# Designing a nanobody against a UPF0058 family protein from Natrialbaceae

An arginine with two glutamates close by on the same helix is the most distinctive feature of the site explored here. The target is a UPF0058 family protein from Natrialbaceae, and the sequence may be one domain of it.

Target: MRKQELIHLHALAVELRKDVTEHETVPPDAFEEYDRYGIAPTSIHYNKPRHKESLLLLLDGICRTVGRPPTQDLPDGMR

That arginine is R36, and the glutamates are E32 and E33. A binder must satisfy both kinds of charge at once. All structures and outcomes below are computed, not measured.

The binder is a nanobody, which meets its target through three loops: CDR1, CDR2 and CDR3. Numbering is sequential along each chain, not an antibody scheme. For the starting design, the model finds no placement it trusts.

Starting binder: QVQLQESGGGTVQPGGSLKLSCSAAPEVTSRSNIMGWFRQAPGQEREFVAGIRLRIGFTYYADSVKGRFTISRDNAMNAVYLQMNSVKAEDTAVYYCAAGRVPPPDSDNSEILYWGQGTQVTVSS

Structure prediction before any mutation:
Amino acid sequence: MRKQELIHLHALAVELRKDVTEHETVPPDAFEEYDRYGIAPTSIHYNKPRHKESLLLLLDGICRTVGRPPTQDLPDGMR
Amino acid sequence: QVQLQESGGGTVQPGGSLKLSCSAAPEVTSRSNIMGWFRQAPGQEREFVAGIRLRIGFTYYADSVKGRFTISRDNAMNAVYLQMNSVKAEDTAVYYCAAGRVPPPDSDNSEILYWGQGTQVTVSS
Repeated sequence: MRKQELIHLHALAVELRKDVTEHETVPPDAFEEYDRYGIAPTSIHYNKPRHKESLLLLLDGICRTVGRPPTQDLPDGMR
Repeated sequence: QVQLQESGGGTVQPGGSLKLSCSAAPEVTSRSNIMGWFRQAPGQEREFVAGIRLRIGFTYYADSVKGRFTISRDNAMNAVYLQMNSVKAEDTAVYYCAAGRVPPPDSDNSEILYWGQGTQVTVSS
């Protein structure tokens, strides 16, 4: 996956977080690791591995909020 | 009370393999988001070897061990392992298990909360 595509997925995941957190009860620390890591989709100066790690932390928080197991692999379309 | 316990150290020939284990008390894994290994050779500063994020399994390696060492964790146990392959004389050190929180990328503010007591690895002919 190219860095630009990964950044677009990261931006979509941020929007998904907003929607999920408006409609679900959020576990208190679900997004703590993502927020502490501090890489947003707009942080374009960070390399692809950093954005991938940030995206995985964000998806983990989303999965914890909707009651799904943490995803260690991205969905097929995100690989 | 033992919070981190290393095992598996010993003597190994150059080019050989050795597997280190570190078991963690539940308190350690509840307060930490990363576990890993540091090493210290005589007269040297303690250096990072490998780390693994506990929830997402993302791994990190020092350049000096990349491709030769593999960090892993047991999903059922509070344990991490360091598989050391193709070992060299310069890998001789005391290996310390450590647990803590991952710093932000541009911060060198490592938050190591727990250290093990260390296990000796000696690479000799």

Each round tests substitutions on the template, the best design so far.

## CDR2 and CDR3: R55, R101 and their neighbours

Problem: In round 1, what happens if R55 in CDR2 becomes glutamine and P105 in CDR3 becomes glycine (R55Q, P105G)?

Solution: The pair ranks lower, so the template stays as it is. R55Q removes a positive charge and P105G removes a rigid residue, but neither version has a trusted placement. The contacts therefore cannot explain the drop or divide the blame.

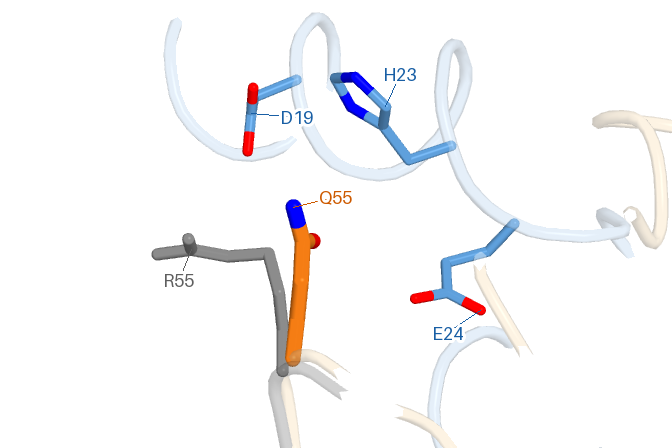
R55Q near target residues D19, H23 and E24, with the old side chain gray, the new one orange, the target's residues blue, and the old binder laid onto the new pose. Dashes in these pictures mark polar contacts in a single prediction; only those that persist from model to model count as bonds in the text.

Problem: Round 2 turns to CDR3 alone. Does it matter if R101 becomes lysine and D106 becomes asparagine (R101K, D106N)?

Solution: Hardly: the variant ranks level with the template, which is kept. R101K preserves positive charge while D106N removes a negative one. With no dependable contacts before or after, the model offers no structural reason for the tie.

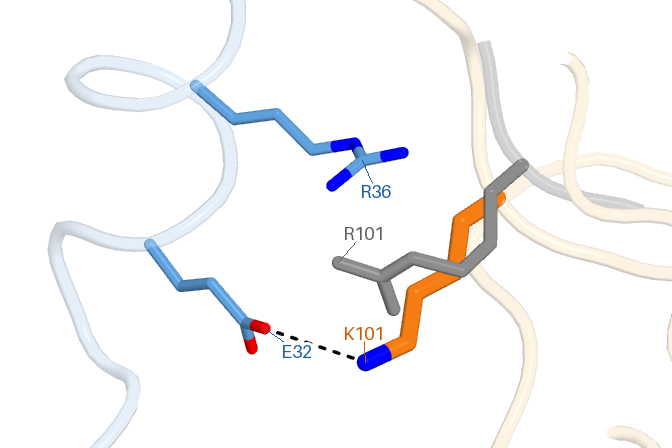
R101K near target residues E32 and R36.

## CDR1: position 33

Problem: Position 33 sits in CDR1. In round 3, can a large aromatic side chain replace the small polar one there (N33Y)?

Solution: In this template the substitution is expected to hurt, and the design ranks lower. N33 stays. The tyrosine adds bulk and a ring, but the placement is still uncertain, so the cause remains open.

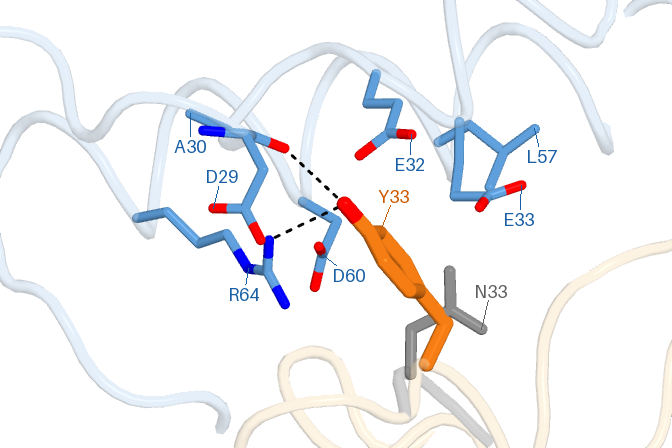
N33Y near target residues D29, A30, E32, E33, L57, D60 and R64, with the old binder laid onto the new pose.

## CDR3: positions 101 and 102

Problem: Round 4 makes R101 a lysine again, this time with the neighbouring valine changed to aspartate (R101K, V102D). What does the pair do?

Solution: It ranks higher and becomes the new template. A confident placement now appears, in which the binder's K101 forms a salt bridge with the target's E32 and lies against R36, while D102 forms a salt bridge with R36. The likely reason is matched charge. R101K did not raise the rank in round 2, so the gain seems to need V102D, though whether D102 would suffice alone is untested.

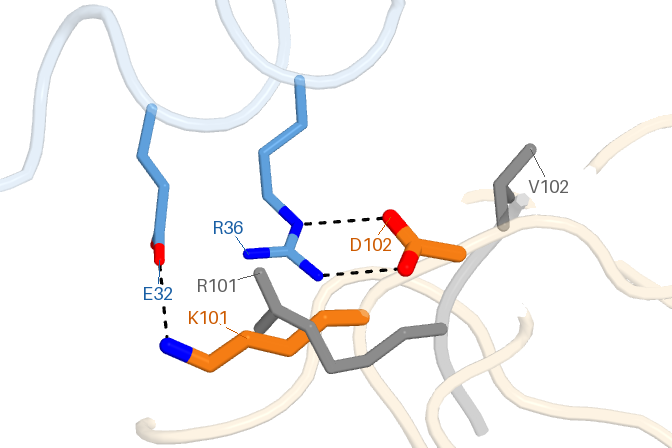
R101K and V102D near target residues E32 and R36.

## CDR2 and CDR3: charged and polar side chains

Problem: In round 5, can CDR2 take a proline in place of its arginine at position 55 (R55P)?

Solution: No, this ranks far lower, and R55 is retained. In the template, R55 makes a salt bridge with the target's D60 and rests against D60 and R64, despite sharing R64's positive charge. Proline has no charge to offer D60, which probably contributes to the loss of a confident placement.

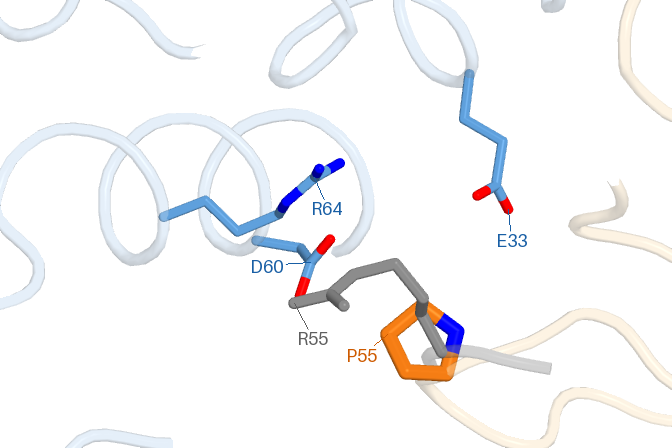
R55P near target residues E33, D60 and R64, with the variant laid onto the earlier design's pose.

Problem: Round 6 changes two charged CDR3 residues, lysine to tyrosine at 101 and glutamate to the shorter aspartate at 111 (K101Y, E111D). How does the design respond?

Solution: It ranks far lower, leaving the template unchanged. Before the change, K101 pairs with the target's E32 and E111 pairs with R36; afterwards neither contact can be relied on. Tyrosine cannot replace lysine's charge, a plausible factor, but the two substitutions were not separated.

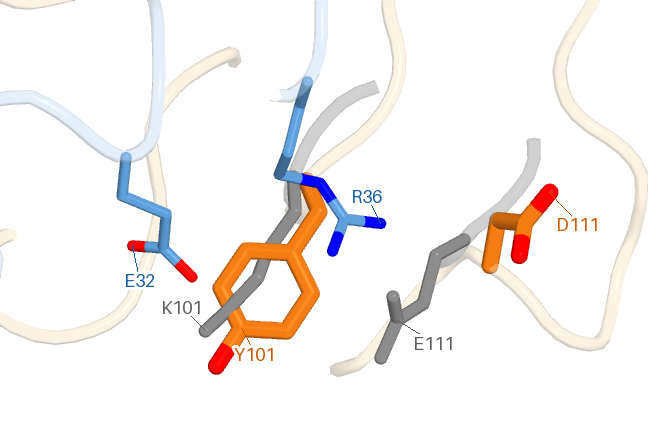
K101Y and E111D near target residues E32 and R36, with the variant laid onto the earlier design's pose.

Problem: Round 7 returns to CDR2. Could tyrosine serve at position 55 while glutamine replaces the tyrosine at 60 (R55Y, Y60Q)?

Solution: The pair is expected to hurt badly and ranks far lower, so both original residues stay. R55 had been bridging to the target's D60, and Y60 had been hydrogen bonding to E53 and lying against it. Losing the positive charge at 55 may matter here too, though Y60Q shares the suspicion.

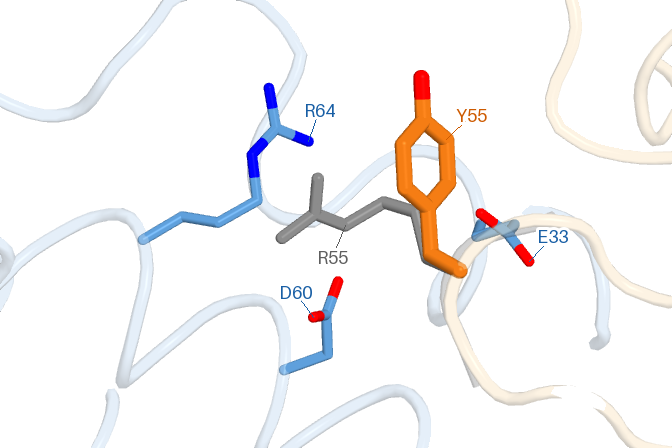
R55Y near target residues E33, D60 and R64, with the variant laid onto the earlier design's pose.

## CDR1, CDR2 and CDR3: around the mixed charges

Problem: What if, in round 8, the negative charge moves from CDR3 to CDR1 (N33D, D102N)?

Solution: The design ranks lower and the template holds. D33 does gain a salt bridge with the target's R36, but it also brings a negative charge close to E33. N102 gives up its bridge to R36, hydrogen bonding instead to E33's backbone and resting against Y37. Elsewhere, K101 loses its bridge to E32 and sits near the like-charged R36, I56 loses contact with D60, R53 gains contact with Y37, and P105 gains contact with I39. Poorer charge pairing is a reasonable reading of the pair.

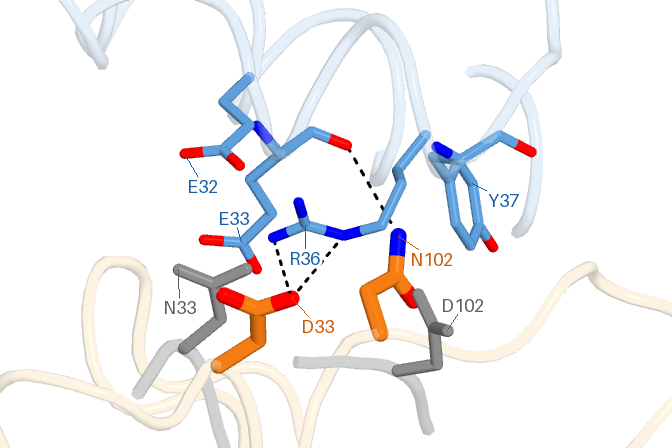
N33D and D102N near target residues E32, E33, R36 and Y37.

Problem: Round 9 makes one change in CDR2, arginine to valine (R53V). Can a greasy side chain do the job at 53?

Solution: Apparently not: the variant ranks far lower and is dropped. R53 bridges to two target acids, E33 and E53, and also lies against E53 and L57. Valine might suit the leucine but cannot pair with the acids, and this single substitution points to the arginine itself as important.

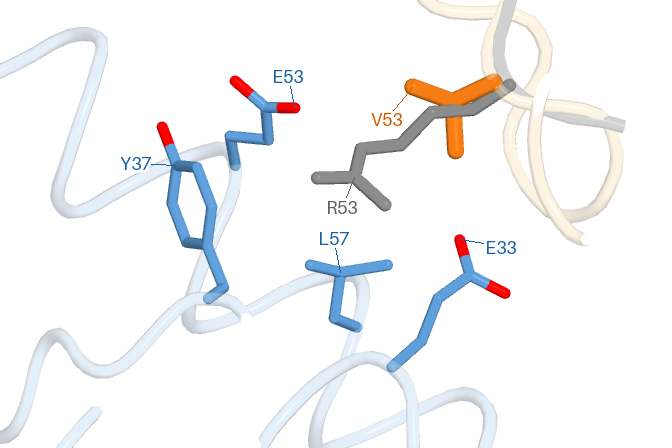
R53V near target residues E33, Y37, E53 and L57, with the variant laid onto the earlier design's pose.

Problem: In round 10, does the design tolerate a longer hydrophobic residue in CDR2 together with an aromatic one in CDR3 (I56M, D102Y)?

Solution: It ranks far lower, and the template is unchanged. I56 had been nestled against the target's L56, L57 and D60, while D102 bridged to R36. Methionine keeps the hydrophobic character, whereas tyrosine drops the negative charge, so D102Y is the likelier culprit, but this pairing cannot prove it.

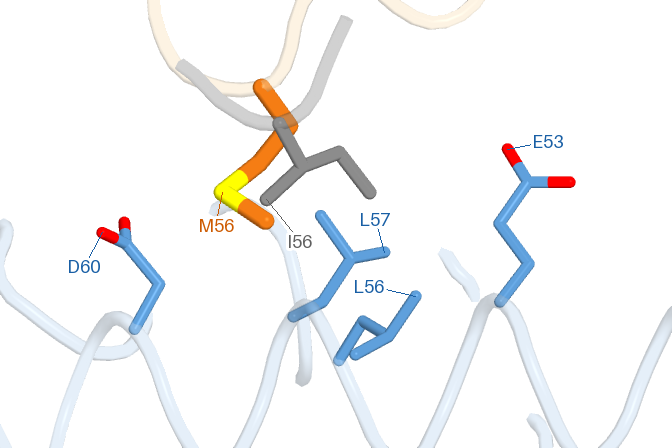
I56M near target residues E53, L56, L57 and D60.

## CDR1 and CDR2: positions 33, 32 and 58

Problem: Round 11 repeats an earlier substitution, N33Y, in the present template. Does the new setting alter the answer?

Solution: It does: N33Y now ranks higher and is carried forward. N33 had touched only the target's E33, while Y33 hydrogen bonds to E32 and reaches E32, E33 and R36. Binder residue D106 also gains a salt bridge with the target's R50. A larger side chain that is both aromatic and polar probably makes fuller use of this spot once the placement is defined.

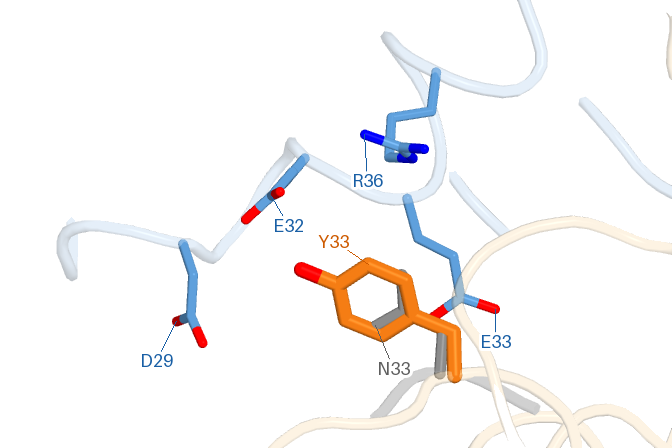
N33Y near target residues D29, E32, E33 and R36.

Problem: Round 12 puts threonine at two positions, one in CDR1 and one in CDR2 (S32T, F58T). Is the phenylalanine needed?

Solution: Not by this prediction, since the pair ranks higher and becomes the template. Position 32 has no steady contact with the target either way, and 58 lies against E53 both before and after. Y33 loses its contact with R36, and D106 its bridge to R50. The contacts do not account for the gain, nor do they show which substitution provides it.

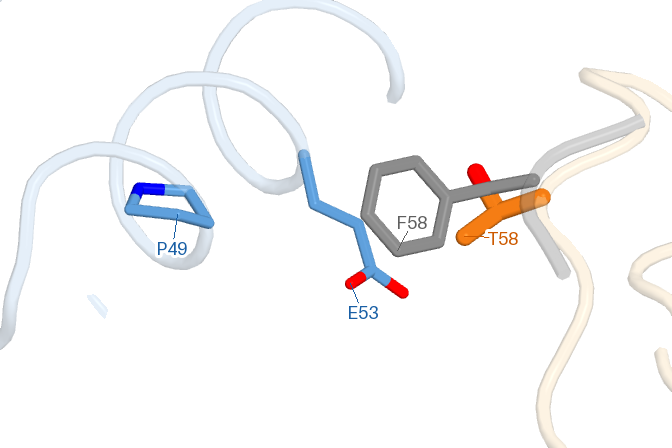
F58T near target residues P49 and E53.

## CDR2 and CDR3: the R53 and D102 charges

Problem: Round 13 shortens one charged residue to a neutral one and lengthens another without changing its sign (R53T, D102E). Is charge at 102 enough?

Solution: The design ranks far lower, so the template stands. R53 had bridged to the target's E33 and E53 and lain against L57, and D102 had bridged to R36. Losing the positive charge at 53 fits the result of R53V; whether glutamate at 102 adds to the harm is unclear.

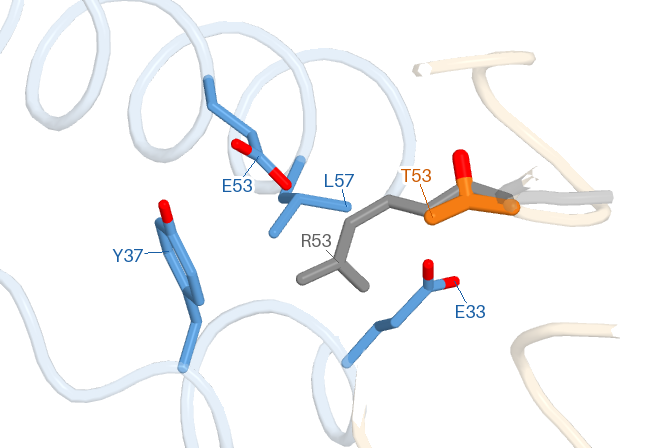
R53T near target residues E33, Y37, E53 and L57, with the variant laid onto the earlier design's pose.

Problem: In round 14, phenylalanine enters both CDR1 and CDR2 (Y33F, R53F). Can aromatic rings alone hold these positions?

Solution: This is expected to hurt severely; the variant ranks far lower and is set aside. Y33F removes the hydroxyl from a residue that hydrogen bonded to the target's E32, and R53F removes the charge that paired with E33 and E53. The second loss is a likely contributor, given R53V, but the cost of the first stays hidden.

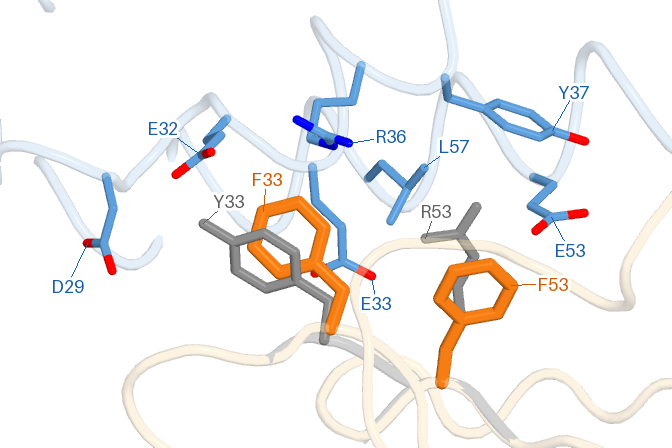
Y33F and R53F near target residues D29, E32, E33, R36, Y37, E53 and L57, with the variant laid onto the earlier design's pose.

Problem: With acids so near CDR1, would round 15 do better with a positive charge at 33 (Y33R)?

Solution: No, it ranks lower, and Y33 is kept. R33 does form salt bridges with the target's D29 and E32 and still lies against E33. On contacts alone this looks attractive, so they do not explain the drop; the loss of the aromatic ring is one possibility.

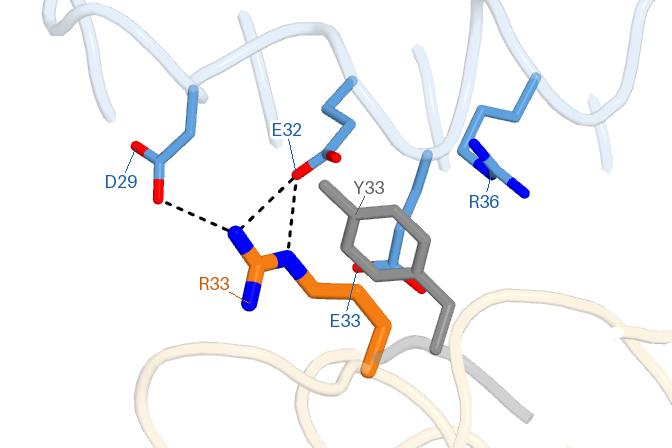
Y33R near target residues D29, E32, E33 and R36.

Problem: Round 16 places proline at 53 and histidine at 60, both in CDR2 (R53P, Y60H). Does the loop accept them?

Solution: The pair ranks far lower, and the template remains. R53's bridges to the target's E33 and E53 are no longer dependable, nor is Y60's hydrogen bond to E53. Proline's lack of charge again offers a likely reason, while the effect of Y60H cannot be isolated.

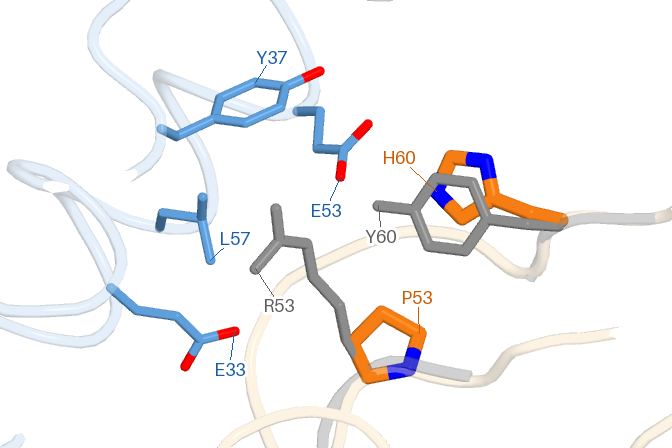
R53P and Y60H near target residues E33, Y37, E53 and L57, with the variant laid onto the earlier design's pose.

## The complete interface

The best design overall is the one from round 12, carrying N33Y, S32T, F58T, R101K and V102D. It ranks far higher than the start, and its modelled interface is held with moderate confidence.

Final binder: QVQLQESGGGTVQPGGSLKLSCSAAPEVTSRTYIMGWFRQAPGQEREFVAGIRLRIGTTYYADSVKGRFTISRDNAMNAVYLQMNSVKAEDTAVYYCAAGKDPPPDSDNSEILYWGQGTQVTVSS

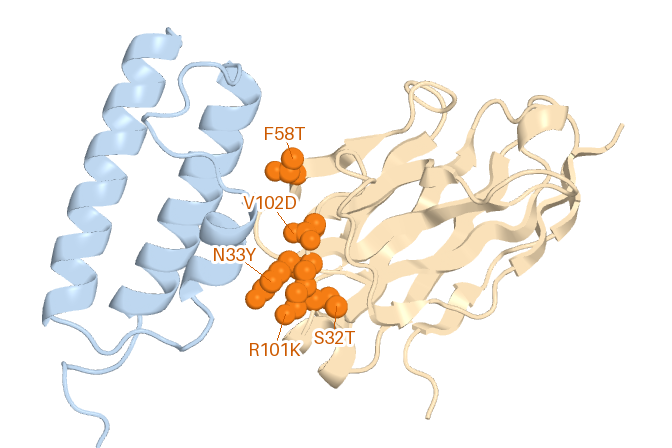
The whole final complex, with the target pale blue, the binder pale orange, and the side chains that differ from the start shown as orange spheres.

## What this target wants from a binder

The predictions favor a binder that answers the target's charges in kind. In CDR2, arginine at 53 faces E33 and E53, and every neutral replacement tried there ranks far lower, with R53V the cleanest evidence. Arginine at 55 faces D60, and no neutral substitute has helped. Between them, I56 covers L56 and L57, where a hydrophobic side chain makes sense, though its one test was shared. Y60 hydrogen bonds to E53 and seems worth keeping, with the same caution. Threonine is acceptable at 58.

In CDR3, the favored pattern is lysine at 101 for E32, with acids at 102 and 111 for R36. Aspartate is the best residue found at 102, but its replacements were always tested alongside other changes. In CDR1, tyrosine at 33 suits the stretch around E32 and E33, but only once the CDR3 charges are in place; arginine there ranks lower despite its salt bridges.

What to avoid is trading the CDR2 arginines for neutral residues, placing an acid beside E33, or judging a substitution by its salt bridges alone.